# Tuning a helical minibinder against an Arc family protein

A target arginine stands at the edge of this site, beside a mostly hydrophobic surface formed by two helices. The target is an Arc family DNA-binding protein from Acetobacteraceae, possibly just one domain of it, and the binder has 74 residues.

Target: MAREDSQFRIRLPAELKDALEEAAAASGSSFNAELTDRLSRSFWPRSETDPDRATEILDKKIRYLQQDYENAQFAIDAIIAAIPKIAAQDFVGAEIRSLLIGRLADLENEKKEIDKKLNLLDFRRSRGM

Starting binder: SRERLRRFIEDAIEAARRQGDDRAVRILASVYELFQEADDDEDVEIIGTVYQLLLEIVDPDLASRRASRFLEDQ

The predicted pose of the binder on its target:
């Protein structure tokens, strides 16, 4: 789904990037979903009561969160696969193992937070909000 | 690809050496050794993911710059 969209490169002023990141966090959406929504509203303004637009916005937010979840899971799987390859090497390997285990805990927490957001958005979608 | 990952790891090690960050050099050099021993594409992909995760810990500024260049793929 997201892979059918066009891809391109842009540079953003730091202040604008920060504002978009904060807005995405506040609305429970990914950076890309927030940027796309704001650009779309700039070109194609719509009523907040338009049910087809509201559904489209929610569907995009859900898709980007699902992608974030899958990316976190991929990183978890990579850590789990890598730890046995590292553990037998040396003292530095023990430090790397410790760092990766800490990151694993962070990624599991990230998945839990994404699940909470997905549950809320699924609830909103089922109510036509 | 394998050659692109090799350059990324080598550049990160060089950056850490210029900053005098001995801890970062040791960690990244260990990842480089794993990369040199990797024989198939799956191992290279795993090592690339581990490299990125460790880079985020040892050199967050460099990791952020590479993430910014990747924005167009989303």
């Amino acid at each position: 789904m997201a892979r059918e969209d066009s891809q391109f490169r842009i540079r953003l002023p730091a202040e604008l990037k920060d504002a978009l990141e904060e807005a995405a966090a506040a609305s429970g959406s990914s950076f890309n979903a927030e940027l796309t929504d704001r650009l779309s509203r700039s070109f194609w303004p719509r009523s907040e009561t338009d049910p087809d637009r509201a559904t489209e916005i929610l569907d995009k937010k859900i898709r980007y969160l699902q992608q974030d979840y899958e990316n976190a899971q991929f990183a978890i799987d990579a850590i789990i696969a890598a730890i046995p390859k590292i553990a037998a090497q040396d003292f530095v390997g023990a430090e790397i193992r410790s760092l990766l285990i800490g990151r694993l805990a962070d990624l599991e927490n990230e998945k839990k937070e994404i699940d909470k957001k997905l549950n809320l958005l699924d609830f909103r979608r089922s109510r036509g909000m | 690809s394998r050659e692109r990952l090799r350059r990324f790891i080598e550049d990160a090690i060089e950056a850490a050496r210029r900053q005098g960050d001995d801890r970062a050099v040791r960690i990244l050099a260990s990842v480089y050794e794993l990369f040199q021993e990797a024989d198939d594409d799956e191992d290279v992909e795993i090592i690339g993911t581990v490299y990125q995760l460790l880079l985020e810990i040892v050199d967050p500024d460099l990791a952020s710059r590479r993430a910014s260049r990747f924005l167009e793929d989303q």

All structures and binding effects here are a prediction model's educated guesses, with nothing measured. Each design is built from and compared with the best so far, which I call the template.

## Along binder helix 3

Following T49L and Q74Y, predicted binding is sharply reduced. Binder Thr49 rests against target Phe74, Ala75 and Ala78, while binder Gln74 sits in a loop with no lasting contact. The variant has no reliable placement on the target. Leucine may crowd that surface, but the two swaps can't be separated.

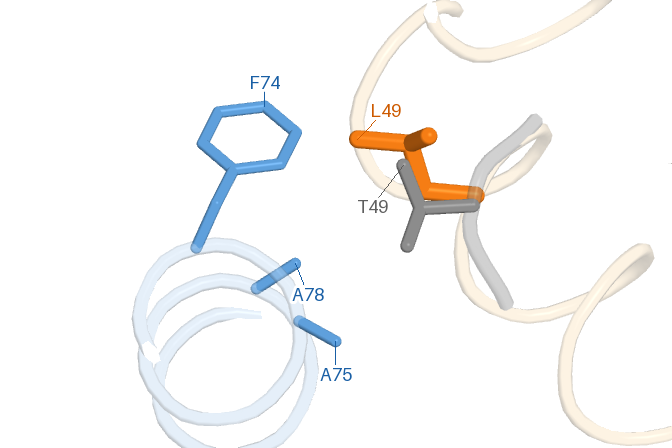
T49L beside target Phe74, Ala75 and Ala78, with the old side chain gray, the new one orange and target residues blue. The close-ups each come from a single predicted structure, whose polar contacts are dashed; some don't hold up in repeat predictions, and the text doesn't count them.

So here's the deal with L53N plus E72G: the modelled binding is about the same. Binder Leu53 lies against target Ala75 and Ile79. Asparagine keeps Ile79 and hydrogen-bonds to target Arg103, perhaps making up for lost hydrophobic contact. Binder position 72, in helix 4, has no regular partner either way. The template stays.

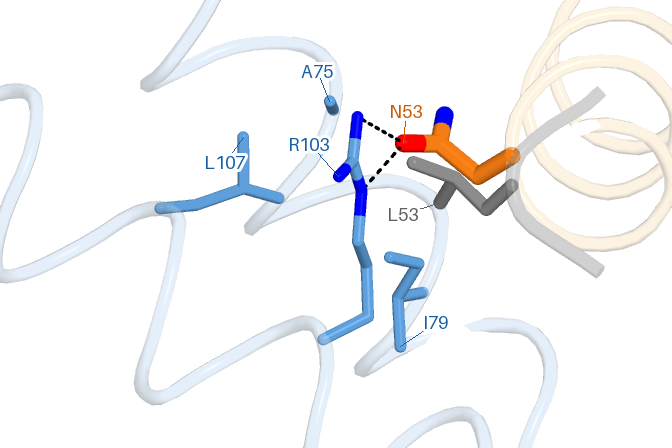
L53N with target Ala75, Ile79, Arg103 and Leu107.

For the E56S variant, predicted affinity declines. Binder Glu56 forms a salt bridge with target Arg103, and with serine the model can't settle on a binding mode. Serine is short and uncharged, so losing that bridge is the likely cause.

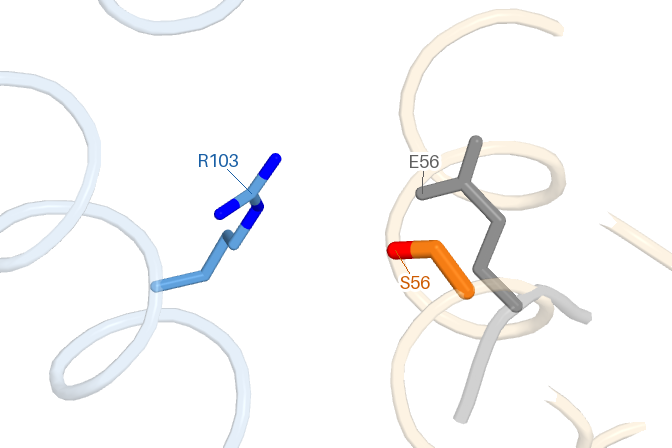
E56S next to target Arg103.

Should the binder carry D43S and L54F, its affinity is expected to fall steeply. Binder Asp43 pairs with target Lys85, and binder Leu54 nestles among target Ile96, Leu99 and Leu100. No convincing complex emerges. The lost charge, the bulky ring or both could be responsible.

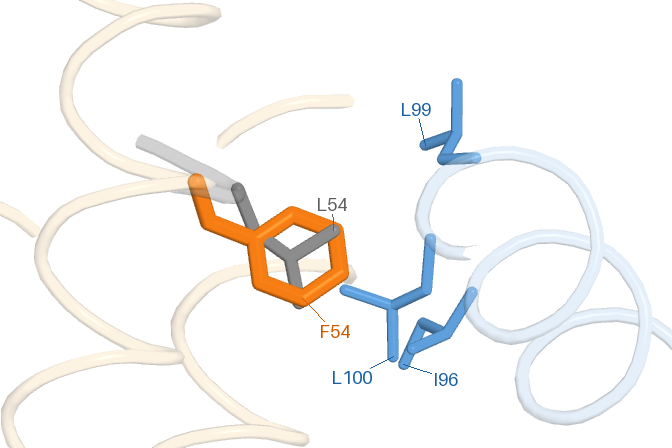
L54F among target Ile96, Leu99 and Leu100.

Following E37M and V50L, computed binding is weaker. Binder Glu37, in helix 2, has no consistent partner, whereas Val50 touches target Leu100. Leucine might be too large there, but with two swaps and an uncertain placement, that is only a guess.

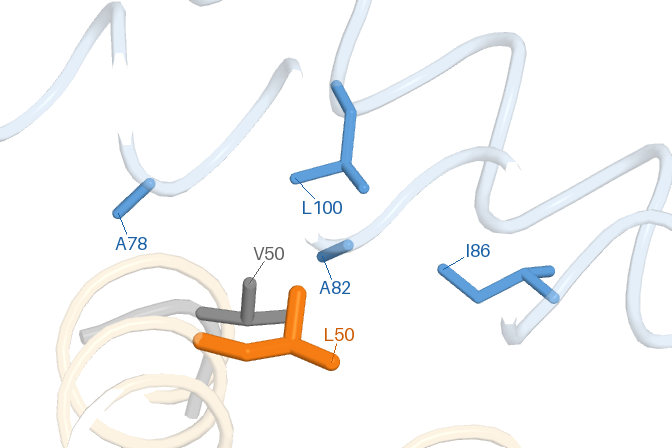
V50L with target Ala78, Ala82, Ile86 and Leu100.

## Along binder helix 2

With I27E, the deal is that the binder is predicted to bind much worse. Binder Ile27 sits against target Ile96, and the glutamate version finds no dependable fit. A carboxylate is probably costly against that hydrophobic side chain, especially with target Glu95 nearby.

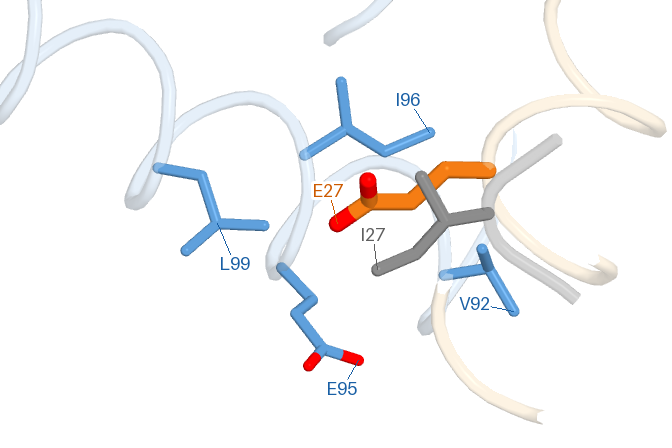
I27E, overlaid on the template's pose, with target Val92, Glu95, Ile96 and Leu99.

For the L34D variant, modelled affinity drops. Binder Leu34 only grazes target Lys85 and Ile86, yet aspartate leaves the docking uncertain. Despite the nearby lysine, it may disturb hydrophobic packing or the helix itself, since aspartate is a poor helix former.

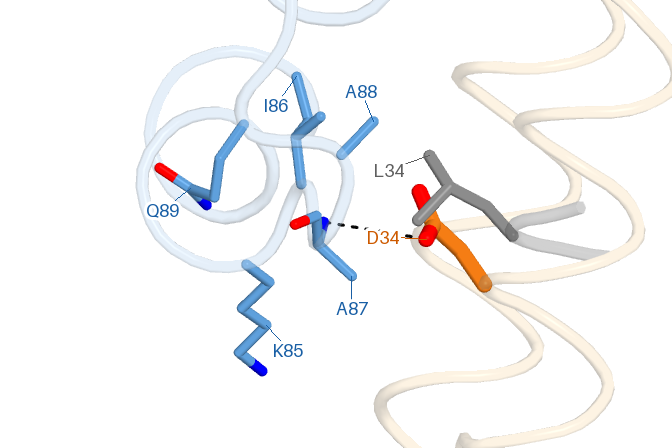
L34D near the target stretch from Lys85 to Gln89.

Should the binder carry L28S, its predicted affinity rises. Neither leucine nor serine keeps contact with the target here. Elsewhere, binder Val50 picks up target Ala82, while binder Thr49 loses target Ala75. These shifts don't really explain the gain, but this design becomes the template.

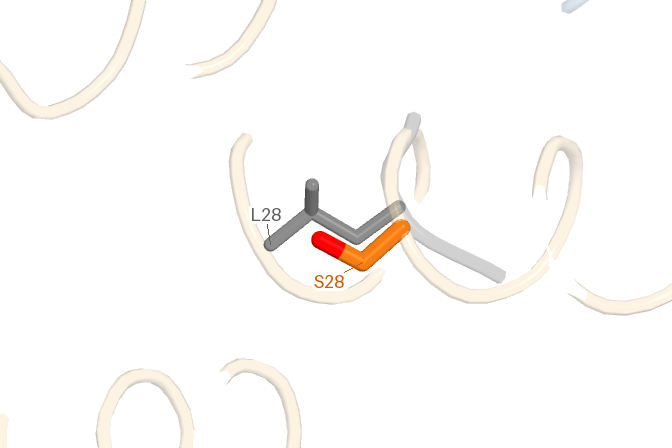
L28S, with no target residue close enough to draw.

Following R23K and R26F, computed binding is greatly reduced. In the template, both binder arginines form salt bridges with target Glu95, and Arg26 also leans on target Val92. The variant can't be placed with confidence. Lysine keeps the charge with less reach and phenylalanine drops it, so weaker pairing with Glu95 is plausible, though neither swap is isolated.

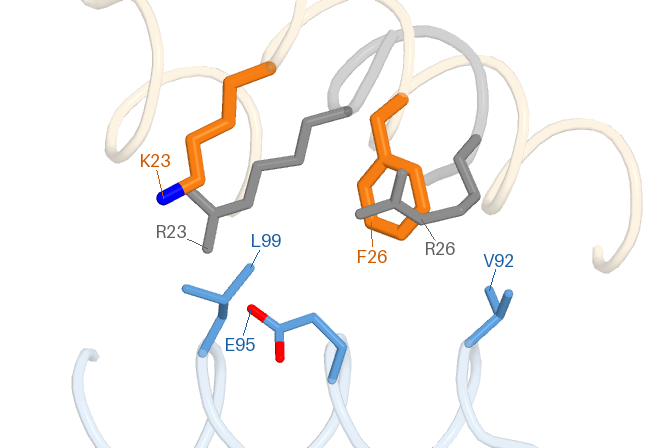
R23K and R26F with target Val92, Glu95 and Leu99.

## The ends of helix 3 and its neighbor

Here's the deal with D43E plus I57V: it is predicted to bind better. Binder Glu43 keeps the salt bridge to target Lys85, while Val57 stays against target Arg103 and lets go of Leu99.

Binder Leu53 gains a backbone hydrogen bond to Arg103 and contact with target Leu107. Binder Thr49 regains target Ala75, while binder Ile46 and Val50 lose target Ala82. A longer acid at one end and a smaller side chain at the other may let the helix settle differently. Both swaps join the template.

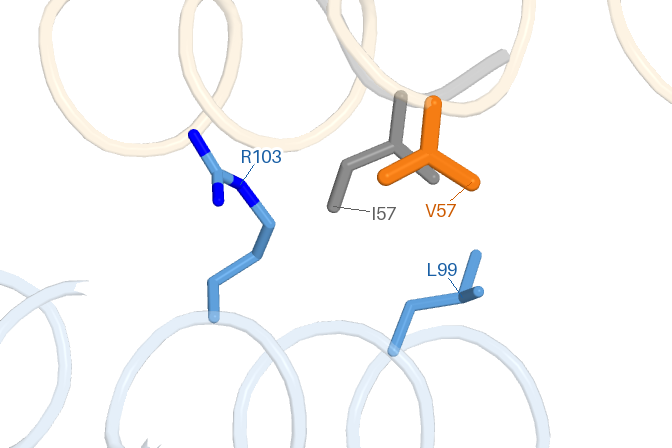
I57V beside target Leu99 and Arg103.

For the S30G and I46K variant, predicted affinity improves. Binder Ser30 brushes target Val92 and Ile96, and glycine adds a faint contact with Gln89. Binder Ile46 touches target Ala78 and Ala81, whereas lysine lies along Phe74 and Ala78, presumably using its hydrocarbon stem. Binder Thr49 gives up Phe74.

Helix 2 also gains contacts: binder Ile27 with target Glu95, Leu34 with target Ile86, and Glu33 with target Gln89 through a hydrogen bond. Glycine may allow a closer approach, but the credit belongs to the pair, and both are carried forward.

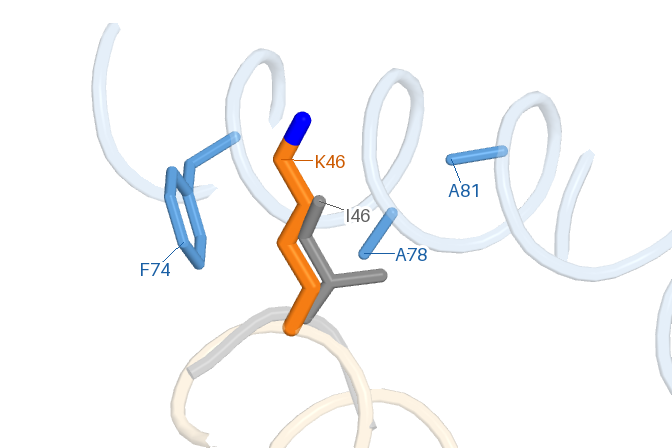
I46K with target Phe74, Ala78 and Ala81, the old binder overlaid on the new pose.

## Around target Arg103

Should the binder carry G48A and E56S, its affinity is expected to fall a long way. Binder position 48 stays out of steady contact, and Ser56 hardly reaches target Arg103. The salt bridge goes, as do binder Leu53's backbone hydrogen bond to Arg103 and its contact with target Leu107. New contacts from binder Arg23 to target Glu95 and from Thr49 to target Phe74 apparently don't compensate.

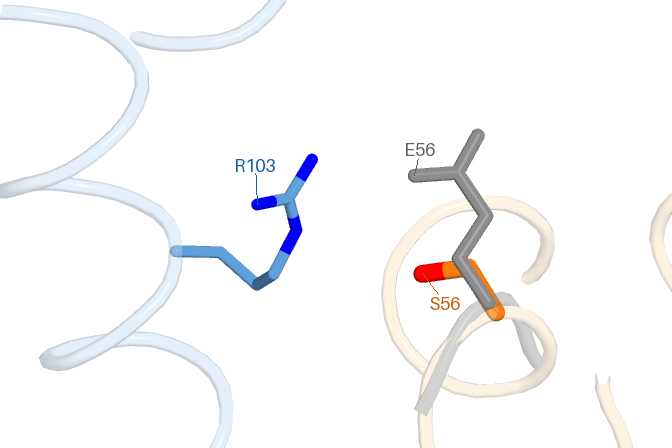
E56S and target Arg103 in the design that also carries G48A.

Following E56S alone, predicted binding is reduced. The salt bridge and Leu53's backbone hydrogen bond to target Arg103 vanish again, along with binder Glu33's bond to target Gln89. Binder Thr49 and Val57 gain contact with target Phe74 and Arg103, respectively. The milder loss suggests that G48A adds a penalty of its own, at least alongside Ser56.

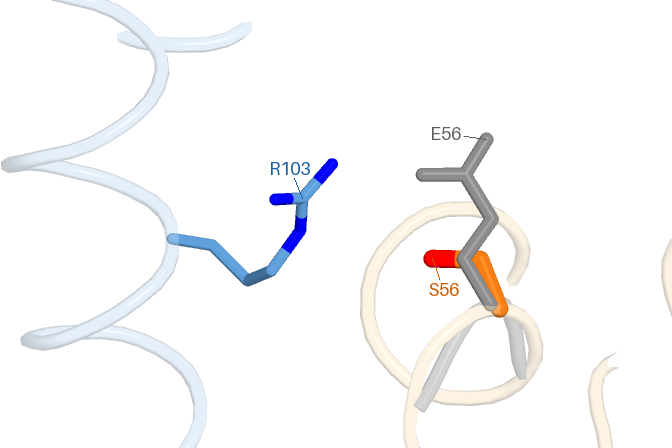
E56S as a single swap, with target Arg103.

So here's the deal with E33R plus L53N: it binds worse in the model. Binder Arg33 trades the hydrogen bond to target Gln89 for a salt bridge with target Asp90. Binder Asn53 keeps target Ile79 and hydrogen-bonds to Arg103, but loses Leu107.

Binder Glu56's salt bridge and Ile27's contact with target Glu95 also go, although binder Thr49 and Val50 pick up target Phe74 and Ile79. L53N was tolerated earlier, so it may cost more now that leucine makes extra contacts.

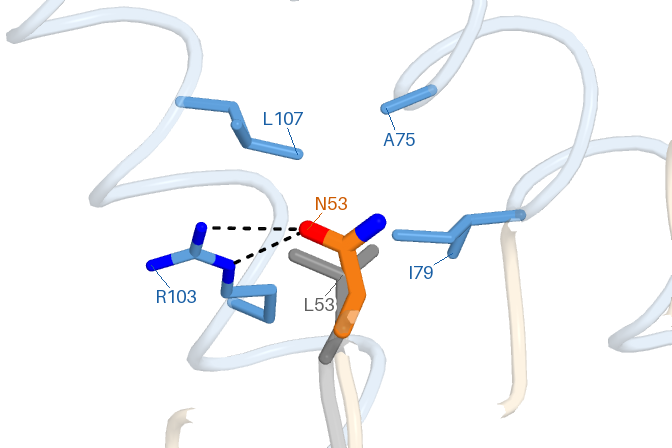
L53N among target Ala75, Ile79, Arg103 and Leu107.

## The target loop at Gln89

For the E33R and D73N variant, predicted affinity holds steady. Binder Arg33 again pairs with target Asp90 in place of Gln89, and binder Thr49 gains target Phe74. Binder position 73, in helix 4, has no stable partner before or after. The template is unchanged.

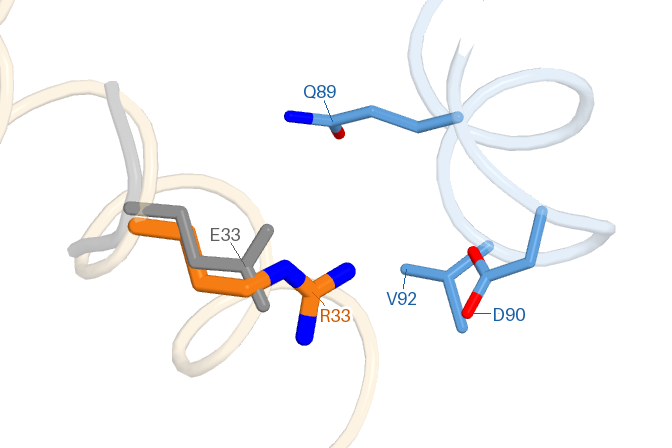
E33R with target Gln89, Asp90 and Val92 in the design that also carries D73N.

Should the binder carry only E33R, its computed affinity stays about level. The same contacts change, so the Asp90 salt bridge looks like an even trade for the Gln89 hydrogen bond. That points to L53N as the likely liability when the two swaps are combined. The template stays.

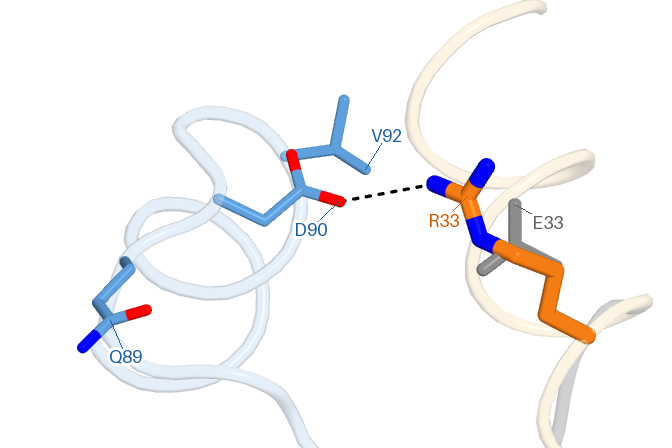
E33R as a single swap, with target Gln89, Asp90 and Val92.

## The whole interface

The best design carries L28S, S30G, D43E, I46K and I57V. It has a confidently modelled interface and is predicted to bind far better than the starting binder.

Final binder: SRERLRRFIEDAIEAARRQGDDRAVRISAGVYELFQEADDDEEVEKIGTVYQLLLEVVDPDLASRRASRFLEDQ

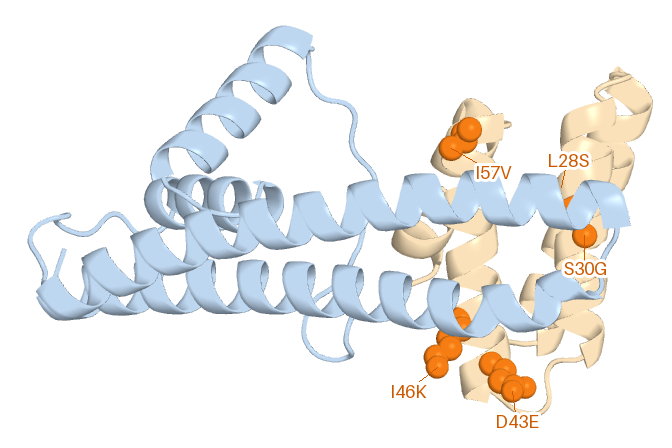
The final complex, with the target pale blue, the binder pale orange and side chains that differ from the start as orange spheres.

The predictions favor a hydrophobic center ringed by matched charges. In the center, that means binder Leu54 against target Ile96, Leu99 and Leu100, Leu53 against target Ile79 and Leu107, and nonpolar side chains at binder positions 27 and 34. Around it, they favor binder Glu56 for target Arg103, an acid at position 43 for target Lys85, and Arg23 and Arg26 for target Glu95. Binder position 33 accepts glutamate or arginine, while Gly30 with Lys46, and Glu43 with Val57, are supported as pairs.

The clearest things to avoid are I27E, L34D and E56S, each of which lowers predicted binding on its own. Extra bulk at binder positions 48, 49, 50 and 54 also looks risky, though that evidence comes only from paired swaps.